A leucine at the very end of the target chain stood out at this site, projecting from a short loop beside the helices that formed most of the surface. The target was Caspase-1-A from Percomorphaceae, possibly a single domain of it, and the binder was a nanobody. All structures and binding outcomes here were computed, and none was tested at the bench.

Target sequence: MAATLMENRTRFVDRCSKEVINQLLDDLLLDGIINDGEKESILEENNSRADKARNLIDVVRMKGDVPSMALINHLQQRDPMLHALLLGL

Starting nanobody: QVQLVESGGGSVQAGGSLRLSCAASGYTLSNNTTAWFRQAPGKGDERVAVIFATVGKTNYADSVKGRFTISQDNAKNTVYLQMNSLKPEDTALYYCASLYLTGGGSWEKNWGQGTQVTVSS

In silico complex, binder last:
């Protein structure tokens, strides 16, 4: 699933809304995939929505396949149209 | 094994109606996204309708809005496409496709074989 995120990075960055980014960060924090420091870094060290999306997807995909799957699964609930787009439906 | 089987295609006069069925086996549609596509002669594939079962939302191509309705019967593990006010332009081979989560933790896409719809003037 990390490869799937890499292949679709541009689509995620272009389409993921600010609201969905915040929801995904909270989901991943609750999972224990990211910690409070990582969440704060993504939100505070990136001014644009697109930069926040880039940092989010890069942090997760670089953690490996299990964290990448968790992001994809959360996206199904948070933005099902983007989830379908990333997976080729 | 994962399978999608379409049915309900056929020939109809313009202005008529058809209902297509897409029955799934090997996984449940209630946790997945399912879409209807069509391929008209000489044209590429068009996604005409999608149902996002986990959140209960639908989306339609502009060409079919107000005429087509996607719905789902979880007890029968089947997605439907109700097609009303059919036009000759709706003539196509109609396919369903879904995303499903494999036992190995990967998302996969599965396609049916398709069912022909022919609308005559």
């Amino acid at each position: 699933m990390a490869a799937t995120l890499m292949e679709n990075r541009t689509r995620f960055v272009d389409r993921c809304s600010k609201e969905v980014i915040n929801q995904l960060l909270d989901d991943l924090l609750l999972d224990g995939i990211i910690n409070d420091g990582e969440k704060e870094s993504i939100l505070e060290e990136n001014n644009s929505r697109a930069d926040k999306a880039r940092n989010l997807i890069d942090v997760v995909r670089m953690k490996g396949d299990v964290p990448s799957m968790a992001l994809i699964n959360h996206l199904q609930q948070r933005d099902p149209m983007l989830h379908a787009l990333l997976l080729g439906l | 094994q994962v399978q999608l089987v379409e049915s309900g295609g056929g020939s109809v006069q313009a202005g008529g109606s058809l209902r297509l069925s897409c029955a799934a086996s090997g996984y449940t549609l209630s946790n997945n996204t399912t879409a209807w596509f069509r391929q008209a002669p000489g044209k590429g594939d068009e996604r005409v309708a999608v149902i996002f079962a986990t959140v209960g939302k639908t989306n339609y191509a502009d060409s079919v809005k107000g005429r087509f309705t996607i719905s789902q019967d979880n007890a029968k593990n089947t997605v439907y496409l109700q097609m009303n006010s059919l036009k000759p332009e709706d003539t196509a081979l109609y396919y369903c496709a879904s995303l499903y989560l494999t036992g190995g933790g990967s998302w996969e896409k599965n396609w049916g074989q398709g069912t022909q719809v022919t609308v005559s003037s």

Numbering ran sequentially along each chain, not by an antibody scheme. In the starting model, target Leu89 lay against binder Thr33, Ala35, Phe37, Leu99 and Lys109, with its backbone hydrogen-bonded to framework Arg47. The binder's CDR2 covered target Pro80 and Met81 through Phe52, Val55 and Asn59. In CDR3, Trp107 touched target Met1, Gln76, His83 and Leu87 and hydrogen-bonded to Asn73. Each variant was built on the current lead, the best design up to that point, and compared with it.

Variant Leu101Ile/Gly105Leu, predicted affinity: up. Both original CDR3 residues had only grazed target Met69. Ile101 now packed against it, while Leu105 lightly brushed target Met1, Val66 and Met69. Binder Leu99 lost its contact with target Ala84. A better hydrophobic fit around the methionine may have explained the gain, though neither swap was tested alone. Both were carried forward.

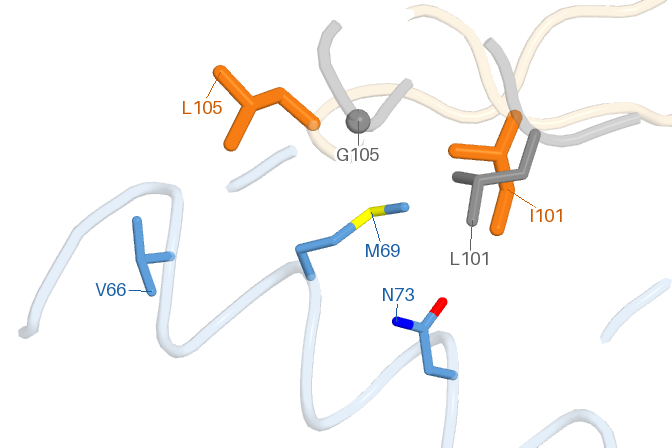
Leu101Ile/Gly105Leu near target Val66, Met69 and Asn73, with old side chains in gray, new ones in orange and target residues in blue. The close-ups each come from a single predicted structure, whose polar contacts are dashed; the text counts only contacts that most of the models share.

For the Thr33Tyr/Thr54Ser variant, binding was expected to be far weaker than the current lead's. Thr33 in CDR1 had rested against target Leu89, and Thr54 in CDR2 against target Gln76. The variant could not be placed reliably, so its contacts were unknown. A tyrosine ring may have crowded the space around the terminal leucine, while serine removed a methyl group available for packing. Neither swap was kept.

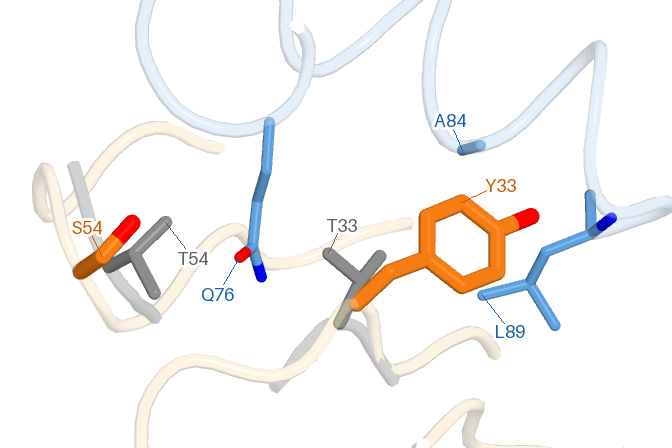
Thr33Tyr/Thr54Ser laid onto the earlier design's pose, with target Gln76, Ala84 and Leu89.

The binder bearing Phe52Trp/Trp107Tyr was predicted to stick to the target better than the current lead. In CDR2, Phe52 had touched only target Pro80 and Met81. Trp52 kept both, reached Gln76 and His83, and made hydrogen bonds to His83 and the Pro80 backbone. An indole offers a broader face than a phenyl ring and adds an NH donor, which seemed to suit this partly polar patch. The smaller Tyr107 retained target Met1, Ile72, Leu87 and the Asn73 hydrogen bond, but gave up Met69, Gln76 and His83.

Nearby, binder Val55 shifted from target Pro80 to Gln76, binder Lys57 gained a hydrogen bond to the target Gln77 backbone, and framework Arg47 settled against target Leu89. Binder Ile101 came away from target Met69. The double swap became the current lead.

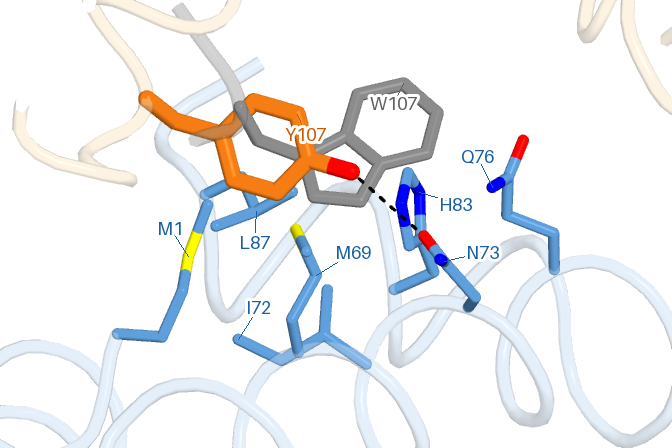
Trp107Tyr among target Met1, Met69, Ile72, Asn73, Gln76, His83 and Leu87.

The Ala97Ser/Leu105Phe variant probably bound less strongly, according to the prediction. At the base of CDR3, residue 97 only skimmed target Leu89 in either form. Phe105 preserved the leucine's backbone hydrogen bond with target Met1 and its packing against Asp65, and added Val66 and Met69, but binder Ile101 lost target Met1. That loss or the new serine hydroxyl might have outweighed the extra packing, though the contacts did not settle it. Both swaps were dropped.

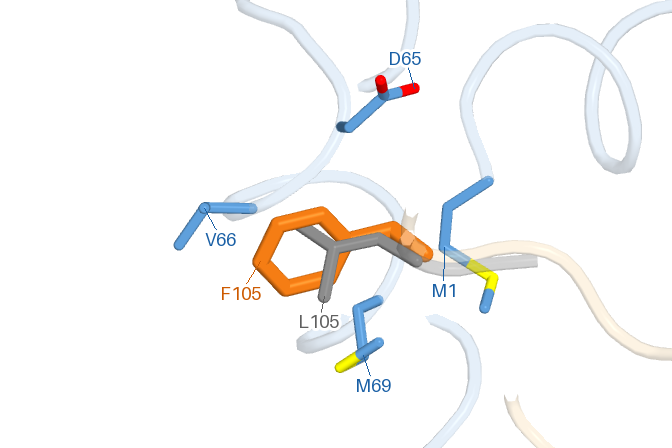
Leu105Phe beside target Met1, Asp65, Val66 and Met69.

Variant Lys57Arg/Leu105Trp, predicted affinity: about level. Arg57 in CDR2 kept the hydrogen bond to the target Gln77 backbone and also leaned on Pro80. Trp105 held target Met1 and Asp65 as leucine had, and spread onto Val66 and Met69. Against those additions, binder Tyr107 lost its hydrogen bond to target Asn73. Gains and losses may have cancelled, and the current lead stayed unchanged.

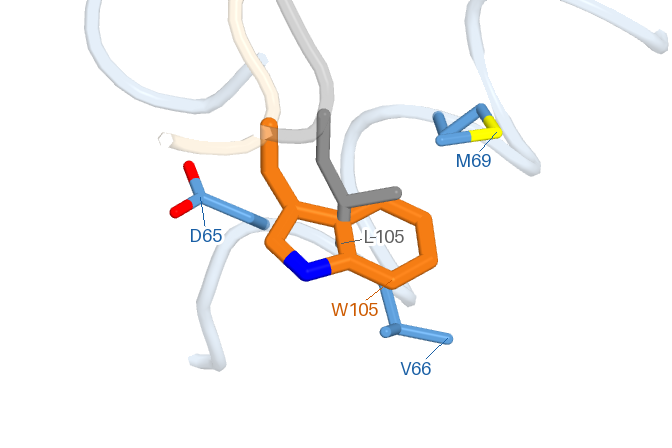
Leu105Trp beside target Asp65, Val66 and Met69.

For Val55Tyr/Tyr107Gly, the expectation was much weaker binding than the current lead's. Binder Val55 had covered target Gln76 and Gln77, while Tyr107 had bridged target Met1, Ile72 and Leu87 and bonded to Asn73. No dependable arrangement of the complex emerged. Glycine removed that whole bridging side chain and could have loosened CDR3, although a bulky ring at 55 might also have fitted poorly. The pair was set aside.

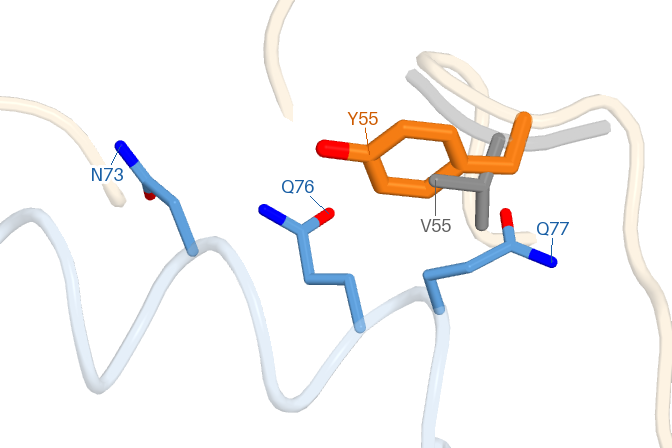
Val55Tyr laid onto the earlier design's pose, with target Asn73, Gln76 and Gln77.

With Trp52Phe/Leu105Gly, the binder was modelled as holding the target far less well than the current lead. Both swaps restored starting residues. Phe52 fell back to target Pro80 and Met81, without either of tryptophan's hydrogen bonds. Gly105 lost the packing on target Asp65 and the backbone bond with Met1, leaving a faint touch on Met69. The links from binder Lys57 to target Gln77 and from binder Ile101 to target Met1 also went. Binder Tyr107 picked up target Gln76 and His83, apparently too little to compensate. Neither reversion was kept.

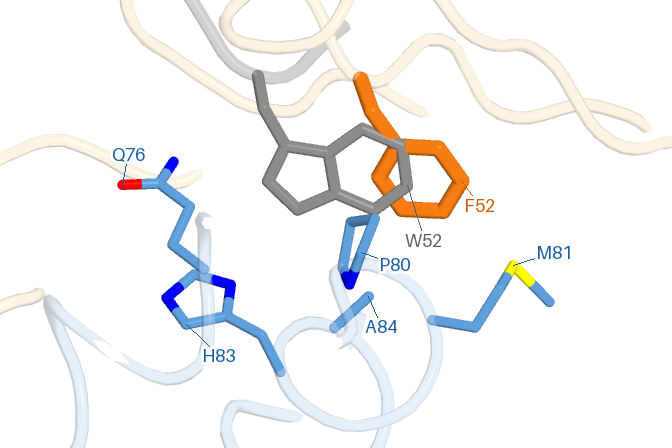
Trp52Phe with target Gln76, Pro80, Met81, His83 and Ala84.

The Trp52Ile/Val55His variant was computed to bind far less strongly. Ile52 reached only target Pro80 and Met81, and its side chain could form no hydrogen bonds. His55 lay against target Gln77 and Pro80, where valine had covered Gln76 and Gln77. Binder Lys57 again lost its bond to the target, and binder Ile101 and Leu105 both lost their holds on target Met1. Changes so far from the swaps suggested that disturbing CDR2 had altered how the whole nanobody sat. The current lead stood.

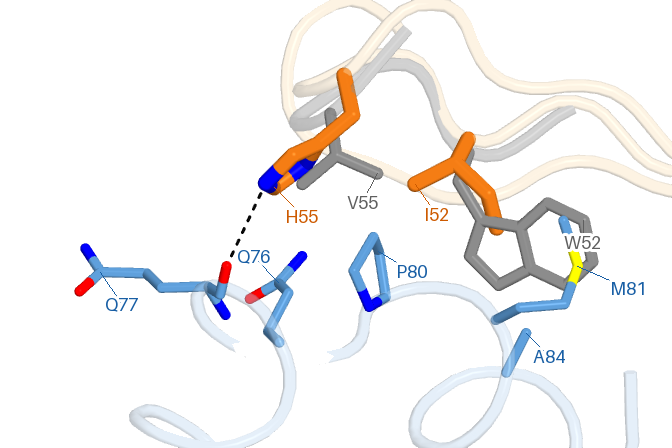
Trp52Ile/Val55His with the old binder laid onto the new pose, showing target Gln76, Gln77, Pro80, Met81 and Ala84.

Variant Asn59Tyr, predicted affinity: up. This CDR2 position touched target Met81 before and after the swap, and framework Arg47 now packed against that methionine too. Aromatic rings pair well with methionine's polarizable sulfur, so tyrosine plausibly gave it a better surface than a small amide had. As the only swap, Tyr59 could be credited with the gain, and it joined the current lead.

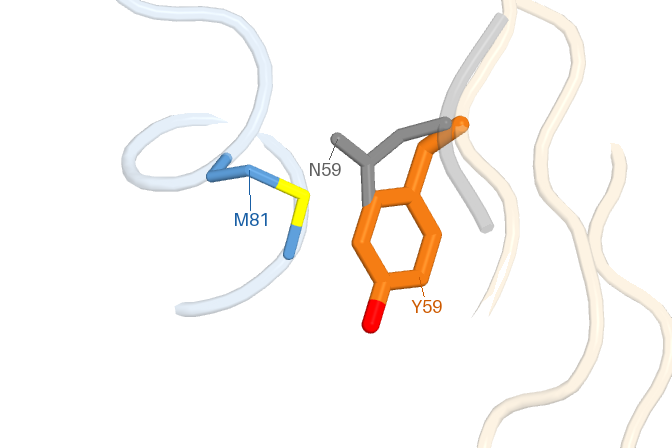
Asn59Tyr beside target Met81.

For the Thr33Ile variant, binding was expected to be weaker than the current lead's. Ile33 kept the threonine's contacts with target His83 and Leu89 and added Ala84. However, binder Ala35 and Arg47 stopped packing against target Leu89, and binder Lys109 lost its hydrogen bond to the target Gly88 backbone. The larger side chain appeared to gain a local contact at the cost of unseating the target's tail. Thr33 was retained.

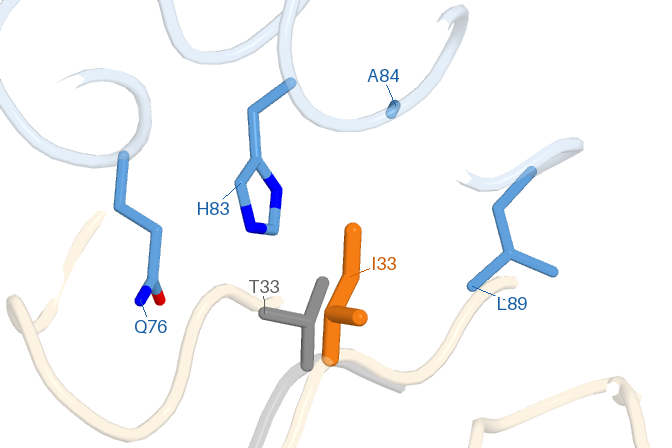
Thr33Ile with target Gln76, His83, Ala84 and Leu89.

The binder bearing Ala97Ser/Leu99Asn was predicted to stick less well than the current lead. Ser97, like alanine, hardly reached target Leu89. Asn99 in CDR3 still touched target Leu87 and Leu89, but binder Ala35 lost its contact with the latter. A polar amide between two leucines may have shed water without gaining a hydrogen-bond partner. Ala97Ser had now appeared in two weaker variants, however, and could have shared the blame. Neither swap went forward.

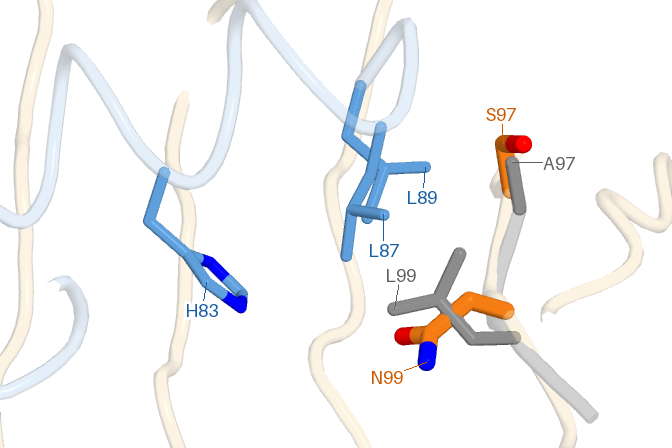
Ala97Ser/Leu99Asn near target His83, Leu87 and Leu89.

The Leu99Glu/Gly104Glu variant probably bound less strongly, as modelled. Glu99 kept target Leu87 but lost Leu89, which also slipped away from binder Ala35. Further along CDR3, Gly104 had grazed target Asp65, whereas Glu104 found no lasting partner. A charge beside the leucines and repulsion from the aspartate were both plausible costs, and the paired swaps did not distinguish them. Both were discarded.

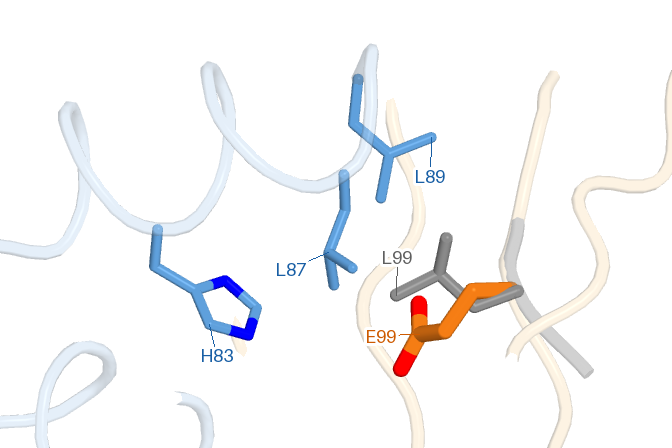
Leu99Glu near target His83, Leu87 and Leu89.

Variant Tyr59Lys/Lys109Phe, predicted affinity: sharply down. Binder Tyr59 had covered target Met81, while Lys109 in CDR3 had bonded to the target Gly88 backbone and lain along Leu89. The modelled complex was too uncertain to yield new contacts. Removing both the ring beside the methionine and the amine beside the tail could have weakened two parts of the interface at once. The current lead was unchanged.

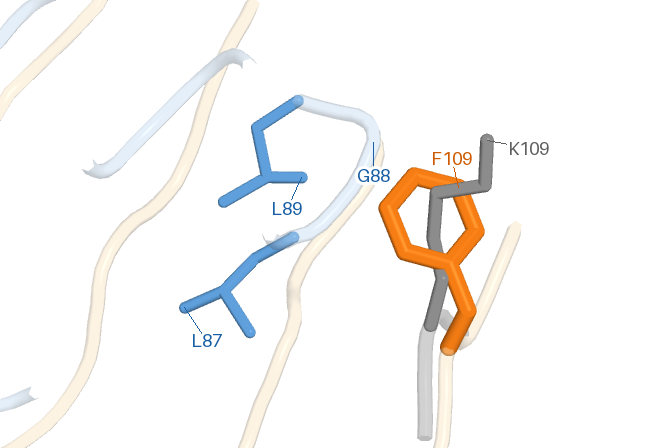
Lys109Phe laid onto the earlier design's pose, with target Leu87, Gly88 and Leu89.

For Thr33Val/Trp52Phe, expected binding fell far below the current lead's. Val33, similar to threonine in size but lacking its hydroxyl, kept target Leu89 and lost His83. Phe52 touched target Pro80, Met81 and Ala84, but gave up Gln76, His83 and both hydrogen bonds. Binder Lys57 and Leu105 lost their bonds to the target backbone as well, despite some new packing by binder Val50 and Tyr107. The pattern resembled the earlier replacements of Trp52, although valine's share remained unknown. The variant was dropped.

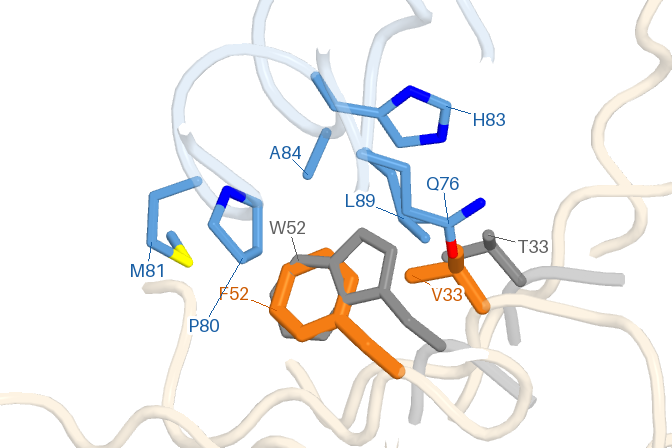
Thr33Val/Trp52Phe with target Gln76, Pro80, Met81, His83, Ala84 and Leu89.

The binder bearing Leu99Met/Gly103Pro was predicted to hold the target better than the current lead. Met99 touched target Leu87 alone, where leucine had also reached Leu89, and residue 103 made no persistent contact in either form. New hydrogen bonds appeared elsewhere, from binder Thr33 to target Gln76 and from binder Tyr107 to the target Leu87 backbone. Proline may have stiffened CDR3, or the flexible methionine may have let its neighbours settle, but the swapped residues' own contacts did not explain the gain. Both were carried forward.

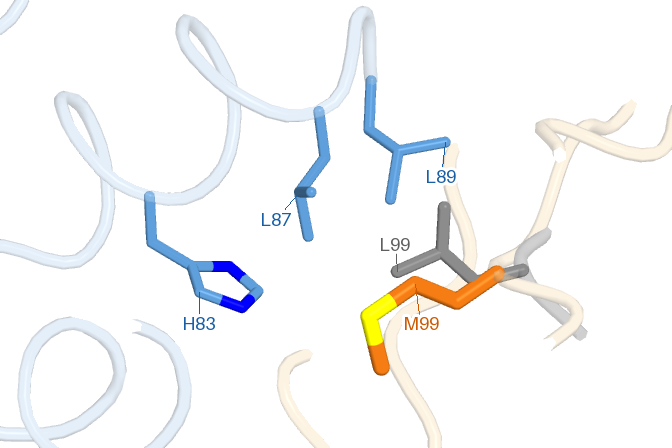
Leu99Met near target His83, Leu87 and Leu89.

The Trp52Phe variant was computed to bind far less strongly. Phe52 sat on target Pro80, Met81 and Ala84, losing the packing against Gln76 and His83 and both hydrogen bonds. Binder Ala35 lost target Leu89, and binder Tyr107 lost its bond to target Leu87, though CDR3 gained some hydrophobic contacts. This swap isolated position 52. An aromatic ring alone was insufficient, which pointed to the indole's reach and NH group as the useful features. Trp52 stayed.

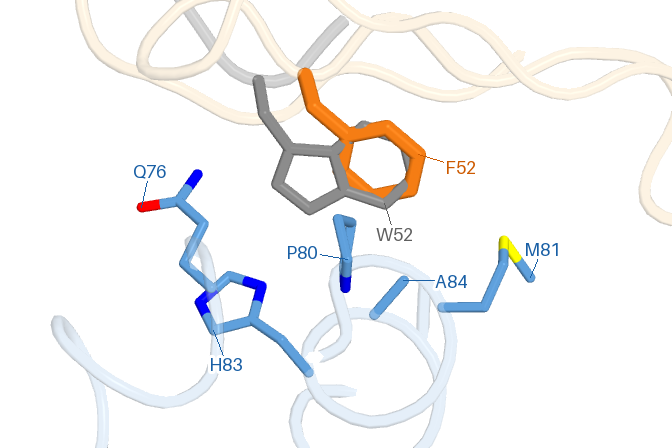
Trp52Phe beside target Gln76, Pro80, Met81, His83 and Ala84.

Variant Tyr59Gln/Tyr107Asn, predicted affinity: sharply down. Gln59 still touched target Met81. Asn107 kept target Met1 but lost both the packing and the backbone bond at Leu87, while binder Trp52 gained target Ala84. The amides probably could not replace the broad surfaces of two aromatic rings, although their separate costs were unresolved. Neither swap was kept.

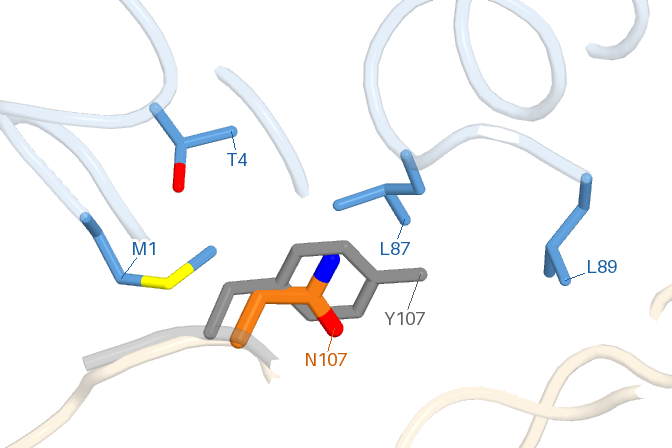
Tyr107Asn with target Met1, Thr4, Leu87 and Leu89.

The best design overall carried Phe52Trp/Asn59Tyr/Leu99Met/Leu101Ile/Gly103Pro/Gly105Leu/Trp107Tyr. It was predicted to bind far better than the starting nanobody, and its interface was modelled with confidence.

Final nanobody: QVQLVESGGGSVQAGGSLRLSCAASGYTLSNNTTAWFRQAPGKGDERVAVIWATVGKTYYADSVKGRFTISQDNAKNTVYLQMNSLKPEDTALYYCASMYITPGLSYEKNWGQGTQVTVSS

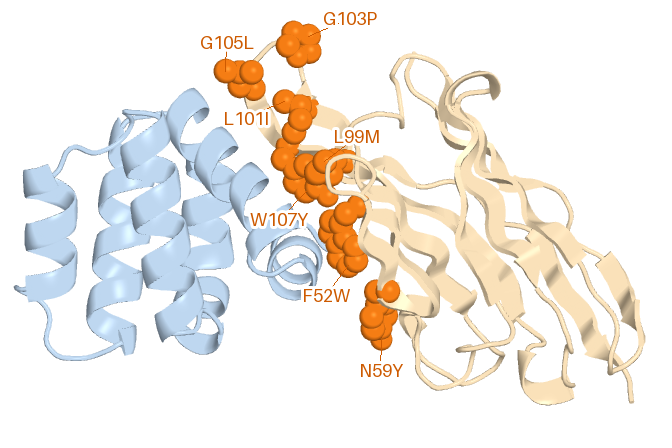
The whole final complex, with the target in pale blue, the binder in pale orange and side chains that differ from the start as orange spheres.

The predictions most clearly favored tryptophan at binder position 52, where it spanned target Gln76, Pro80, Met81 and His83 and supplied hydrogen bonds. Every variant that replaced it fared far worse. Tyrosine at 59, against target Met81, also had the support of a single swap. Around target Leu89, the models favored a snug pocket of binder Thr33, Ala35, Phe37, Arg47 and Lys109, with the two basic side chains bonding to the backbone of the target's tail.

In CDR3, where the evidence came from paired swaps, the favored set was a hydrophobic residue at 99 against target Leu87, proline at 103, and Ile101, Leu105 and Tyr107 around target Met1. The predictions argued against added bulk at binder position 33 and, less directly, against polar or acidic residues at 99 and small ones at 107. Variants with larger rings at 105 touched more of the target without improving predicted binding, so extra contact seemed worthwhile only when the rest of the interface could accommodate it.